Target, a Rieske domain-containing protein: MLPGRNTTGTRGTHRAPRFASVMSDPTWVAVCRYEDLDAEHGVAVLVHGRGVAVFRSAEGRVLAVANRDPFSRGSALAKGLVGTVDGVTYVSCPTHLRAFDLDTGVCLEEPHVRVSTYDVRVREGMVEVGPRRAA

Starting binder, a 119-residue nanobody: EVQLVESGGGLVQPGGSLRLSCAASGFPFGLFAMSWVRQAPGKGLEWVATITGIFLVTDYVDSVKGRFTISRDNAKKSLYLQMNSLRAEDTAVYYCAKGPIKDSPYFSRGQGTLVTVSS

Modelled complex:
């Protein structure tokens, strides 16, 4: 007689599945704790092997864009200066003096240039980056 | 809606000065590069100058460098062009425009203000 493997049994005990949503959606990547993301600052993270810059606005919103600066090969948008004017949150790159709207990815100085944006959410105190948004 | 209203044009002798103003509304003015463009009689639009929003970096067409100064006041949502040492060839309708213009023609502009430089 083989040592018992527990065959699948359904138990009727009621426990809230508080952690199931964190583990069940492979398109969302937990990248940092929300409290570790400073207001008006960004961090560079990897999401499925791609570099993503994640920001927190002064109002506490989280926003995510591609980390590569399209005007400079080696610059990272996560290192830029974050600000908000008239409800528009931006990151500015001091190396090439360009600013990007973090909601749309559009370069404000050259509106035909944009960076990819990503869905982002806060779940259970974790910042999660989701799919790249369609342009 | 984007609104741009130019003022300060007029008749001036060669060597004189004028200061143009542009009142802006309907967009987050301090974020956008702003430009002056001009149209001489019978000519196409010519880019004159640009000032960026965040870093306040300026650029000018060569023919006005050292004579014209672009500036802005983001608190007043206003764009300015100080024009010194004016020449007859500076005669044009001057337009305030949202955006850098130099690399793209797809921007809002105002109705313009006429500058006439005549001896």
């Amino acid at each position: 007689m083989l040592p018992g493997r527990n065959t699948t049994g359904t138990r009727g005990t009621h426990r809230a599945p508080r952690f199931a949503s964190v583990m069940s959606d492979p398109t969302w990547v937990a990248v940092c704790r929300y409290e570790d993301l400073d207001a008006e600052h960004g961090v560079a993270v990897l999401v499925h092997g791609r570099g993503v810059a994640v920001f927190r606005s002064a109002e506490g919103r989280v926003l995510a864009v591609a980390n590569r600066d399209p005007f400079s090969r080696g610059s990272a948008l996560a290192k830029g200066l974050v600000g908000t004017v008239d409800g528009v949150t931006y990151v500015s790159c001091p190396t090439h003096l360009r600013a990007f709207d973090l909601d749309t990815g559009v370069c404000l100085e050259e509106p035909h240039v944009r960076v990819s944006t990503y869905d982002v959410r806060v779940r259970e105190g974790m910042v999660e980056v989701g799919p790249r948004r369609a342009a | 809606e984007v609104q741009l209203v130019e003022s300060g044009g007029g008749l001036v002798q060669p060597g004189g000065s004028l200061r143009l103003s542009c009142a802006a509304s309907g967009f987050p003015f301090g974020l956008f590069a702003m430009s002056w463009v001009r149209q001489a009689p019978g000519k196409g639009l010519e880019w004159v100058a640009t000032i960026t929003g965040i870093f306040l970096v300026t650029d000018y067409v060569d023919s006005v460098k050292g004579r014209f100064t672009i500036s802005r006041d983001n608190a007043k949502k206003s764009l300015y062009l100080q024009m010194n040492s004016l020449r007859a060839e500076d005669t044009a309708v001057y337009y305030c425009a949202k955006g850098p213009i130099k690399d793209s023609p797809y921007f809002s502009r105002g109705q313009g203000t006429l500058v006439t430089v005549s001896s």

The site on the target comprises strand residues V85, V88, Y90, S92, C93, L97, R98 and A99, and loop residues D86, P94, L108, E109 and P111. Numbering runs sequentially along each chain and follows no antibody scheme.

Nothing here is measured experimentally: structures and binding effects alike are computed predictions. Each variant is compared with its parent, the best design so far, beginning with a nanobody that has no reliable placement on the target.

## F29Y

Problem: What does adding a hydroxyl through F29Y do in the binder's CDR1 loop?

Solution: Predicted stability is essentially unchanged, so F29 stays. Neither version docks convincingly, leaving no contacts to compare.

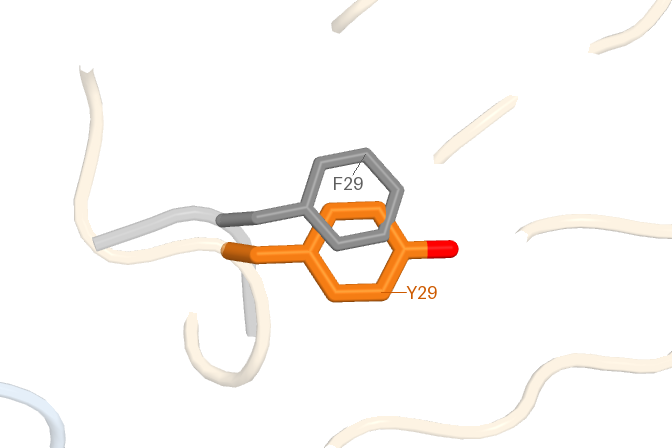
F29Y, with the old side chain gray and the new one orange; target residues, elsewhere blue, are too distant to appear. Dashes in these pictures mark polar contacts in a single prediction; only those that persist from model to model count as bonds in the text.

## F55L

Problem: Can leucine replace an aromatic ring in CDR2, as in F55L?

Solution: The substitution is predicted to destabilize the complex and is dropped. Leucine offers less hydrophobic surface, but without a dependable pose that explanation is tentative.

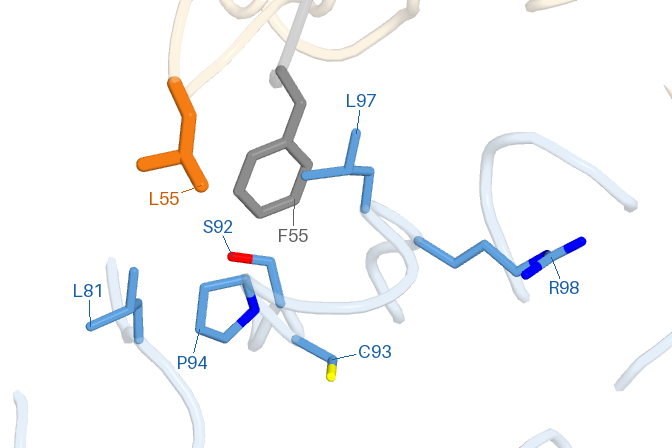
F55L beside target L81, S92, C93, P94, L97 and R98.

## L31W and F32L

Problem: What if CDR1 gains bulk through L31W and loses some through F32L?

Solution: Together they are predicted to destabilize the complex, and the parent stands. Placement remains uncertain, and neither substitution can be blamed individually.

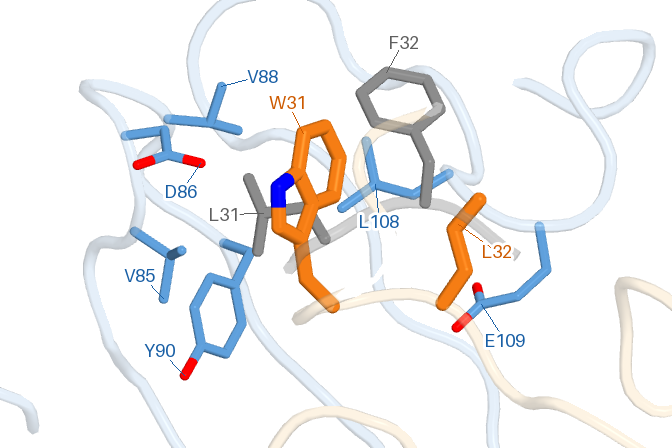
L31W and F32L with target V85, D86, V88, Y90, L108 and E109.

## F55I

Problem: How does F55I, which branches close to the backbone, fare in CDR2?

Solution: It is predicted to destabilize the complex, so F55 remains. There are no trustworthy contacts to consult, but two aliphatic replacements falling short suggests that the ring's size or flatness matters.

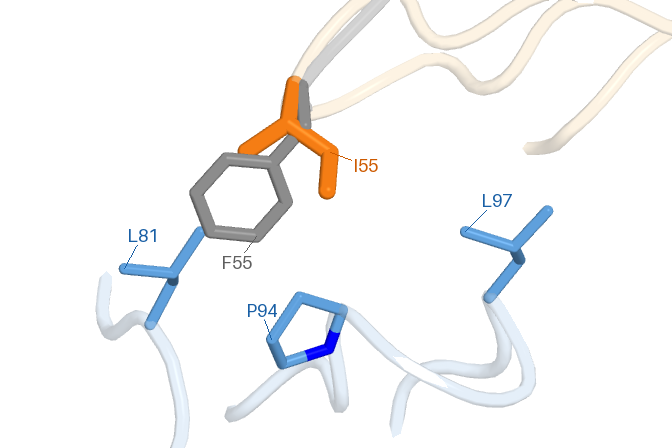
F55I near target L81, P94 and L97, with the old binder laid onto the new pose.

## P28N

Problem: What follows when P28N trades a rigid CDR1 proline for polar asparagine?

Solution: The prediction is a destabilized complex, and P28 is kept. Proline may restrain the loop or supply nonpolar surface, though neither design is placed well enough to tell.

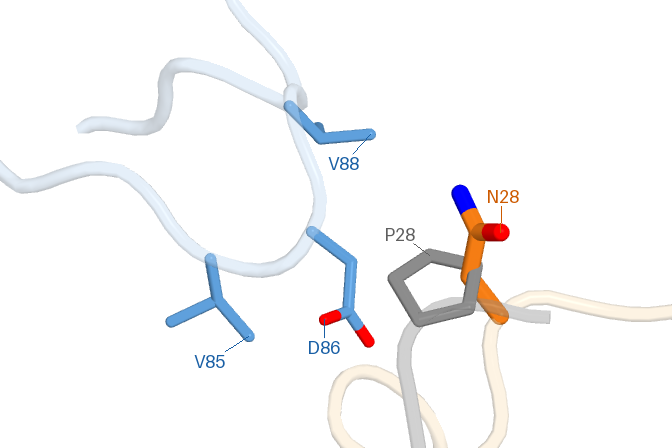
P28N beside target V85, D86 and V88.

## L31V and I54L

Problem: What happens when L31V shortens a CDR1 side chain and I54L moves a branch point in CDR2?

Solution: The pair is predicted to stabilize the complex greatly, and this variant becomes the parent. A credible pose emerges, with binder V31 against target V85, V88 and L108, and binder L54 against target V85 and Y90. Aliphatic side chains suit this largely hydrophobic patch because they can shield it from water. This variant alone cannot apportion the credit.

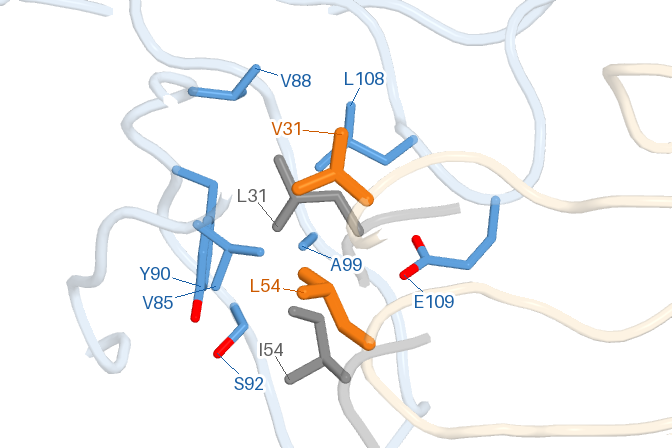
L31V and I54L among target V85, V88, Y90, S92, A99, L108 and E109.

## F32I

Problem: Does removing a CDR1 ring through F32I matter?

Solution: Yes, it is predicted to stabilize the complex, and I32 is carried forward. Neither residue touches the target consistently, so contacts do not explain the gain. An indirect effect on loop shape is possible.

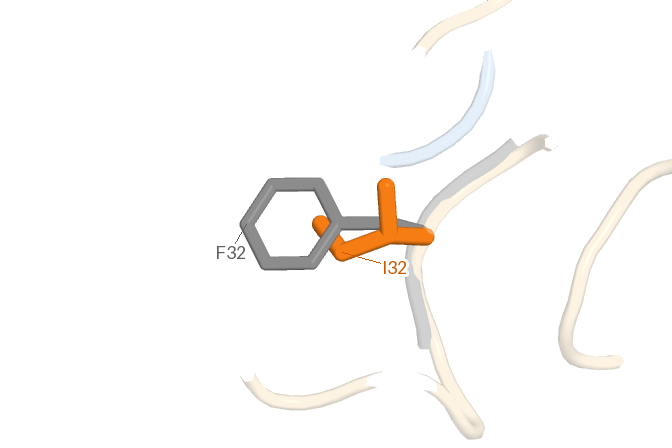
F32I, with no target residue near enough to be drawn.

## T52V

Problem: What comes of swapping a hydroxyl for a methyl in CDR2 through T52V?

Solution: A large destabilization is predicted, so T52 stays. In the parent, T52 rests against target E109, whereas the variant loses its reliable placement. Since the two side chains are similar in size, threonine's polarity probably matters, either beside the charged glutamate or within its own loop.

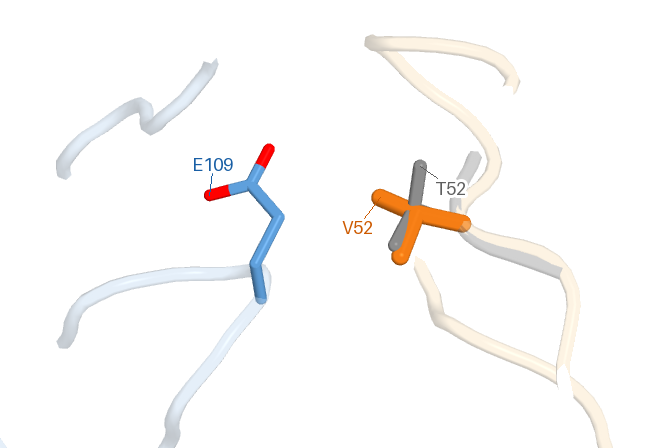
T52V near target E109, with the variant laid onto the parent's pose.

## P28Y and V31Y

Problem: How does CDR1 respond to two tyrosines, P28Y and V31Y?

Solution: They are predicted to destabilize the complex severely, and both are discarded. The parent's P28 lies against target D86 and V88, and its V31 against V85, V88 and L108; the variant has no convincing pose. The rings may crowd this patch, although their effects cannot be separated.

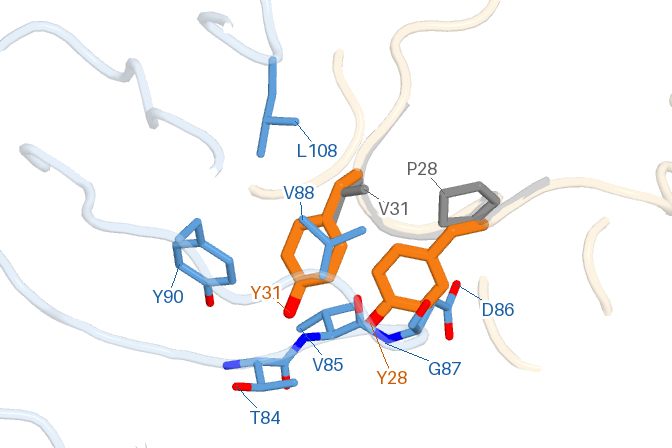
P28Y and V31Y laid onto the parent's pose, near target V85, D86, V88, Y90 and L108.

## P28K and P100K

Problem: What do positive charges do in CDR1 and CDR3, through P28K and P100K?

Solution: These substitutions are predicted to destabilize the complex, and neither is retained. Binder K28 keeps proline's contacts with target D86 and V88 and adds a hydrogen bond to the D86 backbone. Binder K100 exchanges packing against target P111 for a hydrogen bond to the E109 backbone. Neither lysine forms a salt bridge, and the new bonds may not repay the lost rigidity and packing.

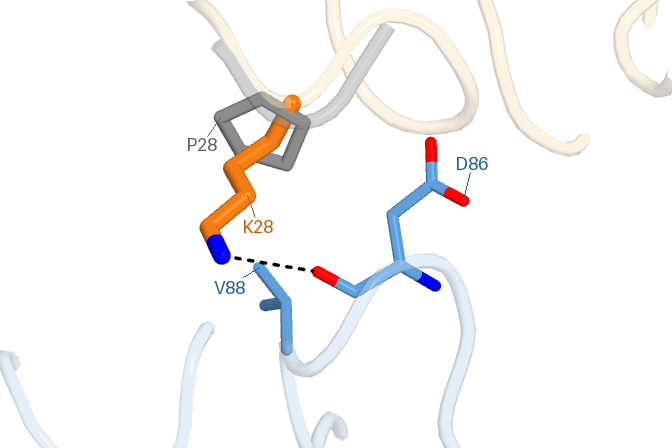
P28K beside target D86 and V88.

## V31L

Problem: What happens if V31L alone restores the original CDR1 leucine?

Solution: The complex is predicted to be strongly destabilized, so V31 remains. Valine's fit against target V85, V88 and L108 gives way to an uncertain placement, even with binder L54 present. This isolates position 31 as important and suggests that the patch needs a short, branched side chain.

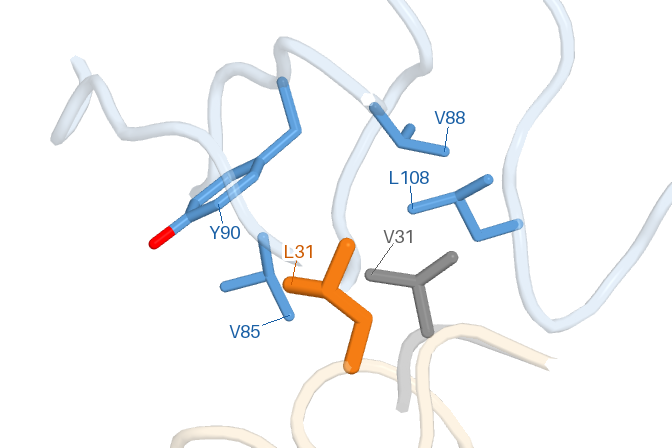
V31L with target V85, V88, Y90 and L108.

## P100V

Problem: Can another small hydrophobic residue serve in CDR3, as in P100V?

Solution: Valine is predicted to destabilize the complex sharply, and P100 stays. Proline sits against target P111, while valine only grazes target E109. Binder F55 also loses its contact with target R98, hinting that proline helps position the wider interface.

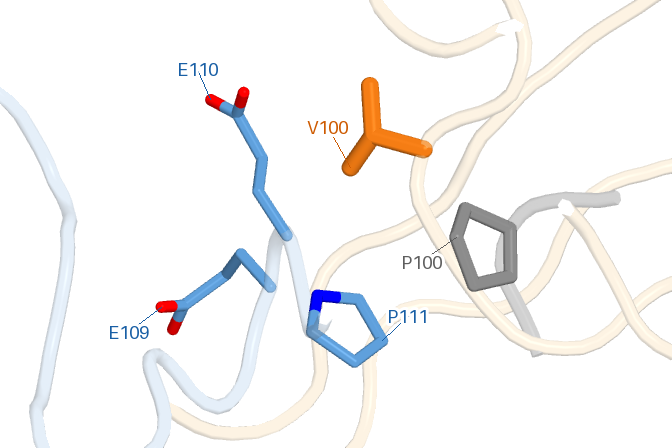
P100V beside target E109, E110 and P111.

## F29S and G30H

Problem: What results from shrinking one CDR1 residue through F29S and enlarging the next through G30H?

Solution: The combination is predicted to destabilize the complex and is set aside. Both positions keep their backbone hydrogen bonds to target D86, and H30 adds packing against target V85 and D86, so the contacts do not account for the loss. The loop may depend on phenylalanine's bulk, glycine's backbone freedom, or both.

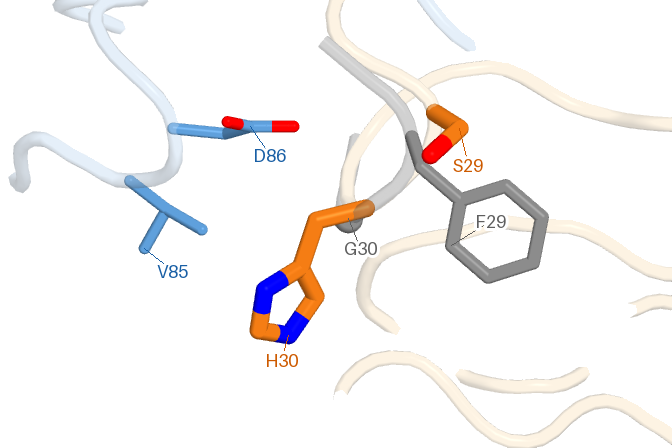
F29S and G30H near target V85 and D86.

## L54I

Problem: What happens if L54I alone restores the original CDR2 isoleucine?

Solution: Predicted stability stays about level, and the parent keeps L54. Isoleucine retains the contact with target Y90 and loses that with V85, apparently at little cost. Together with V31L, this points to L31V as the main source of the earlier paired gain.

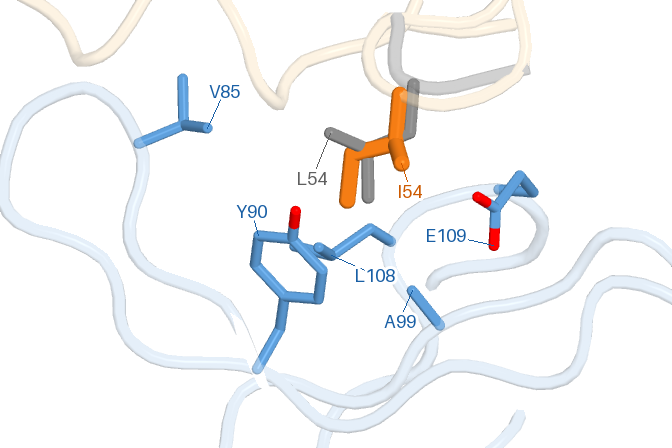
L54I among target V85, Y90, A99, L108 and E109.

## L54I and V57I

Problem: How does L54I fare alongside V57I, which adds a carbon nearby in CDR2?

Solution: This variant is predicted to destabilize the complex, so the parent holds. Binder I54 again touches target Y90 without V85, and I57 meets target L97 as valine does. Binder K77 even gains a salt bridge to target D86. Because L54I alone is neutral, the cost probably lies with V57I or the combination, though the contacts show no clear cause.

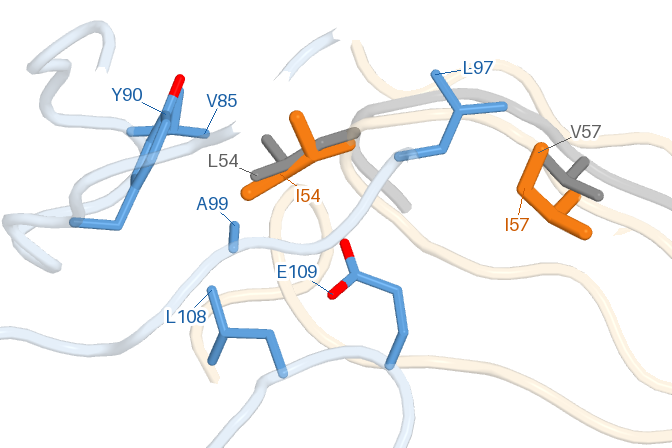
L54I and V57I with target V85, Y90, L97, A99, L108 and E109.

## What the target favors

The best design carries L31V, F32I and I54L. It is predicted to form a far more stable complex than the starting nanobody, with moderate confidence in the modelled interface.

Its sequence: EVQLVESGGGLVQPGGSLRLSCAASGFPFGVIAMSWVRQAPGKGLEWVATITGLFLVTDYVDSVKGRFTISRDNAKKSLYLQMNSLRAEDTAVYYCAKGPIKDSPYFSRGQGTLVTVSS

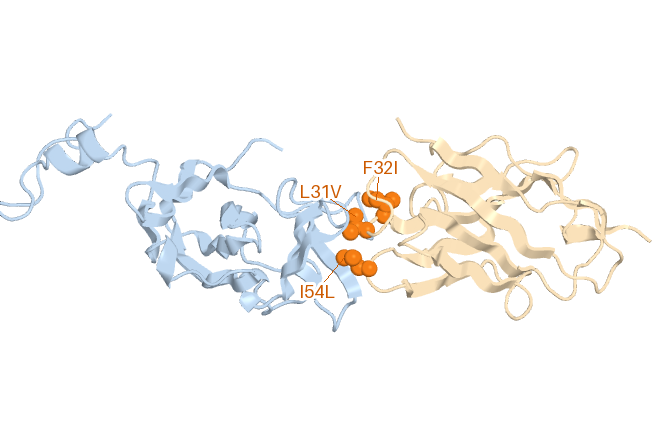
The final complex, with the target pale blue, the binder pale orange, and the side chains changed by L31V, F32I and I54L as orange spheres.

The predictions favor closely fitted hydrophobic contacts. The clearest preference is for compact valine at binder position 31, against target V85, V88 and L108. Nearby, binder P28 meets target D86 and V88, while the backbones of F29 and G30 hydrogen-bond to D86. Isoleucine is preferred to phenylalanine at position 32 despite making no lasting contact.

In CDR2, the predictions favor polar T52 beside target E109, leucine or isoleucine at 54 against target Y90, aromatic F55 across target S92, P94, L97 and R98, and probably valine at 57 against target L97. In CDR3, they favor P100 against target P111.

They disfavor larger residues at 31, valine at 52, aliphatic replacements at 55, and the tested replacements of either interface proline. An added hydrogen bond or salt bridge is no guarantee of better predicted binding at this site.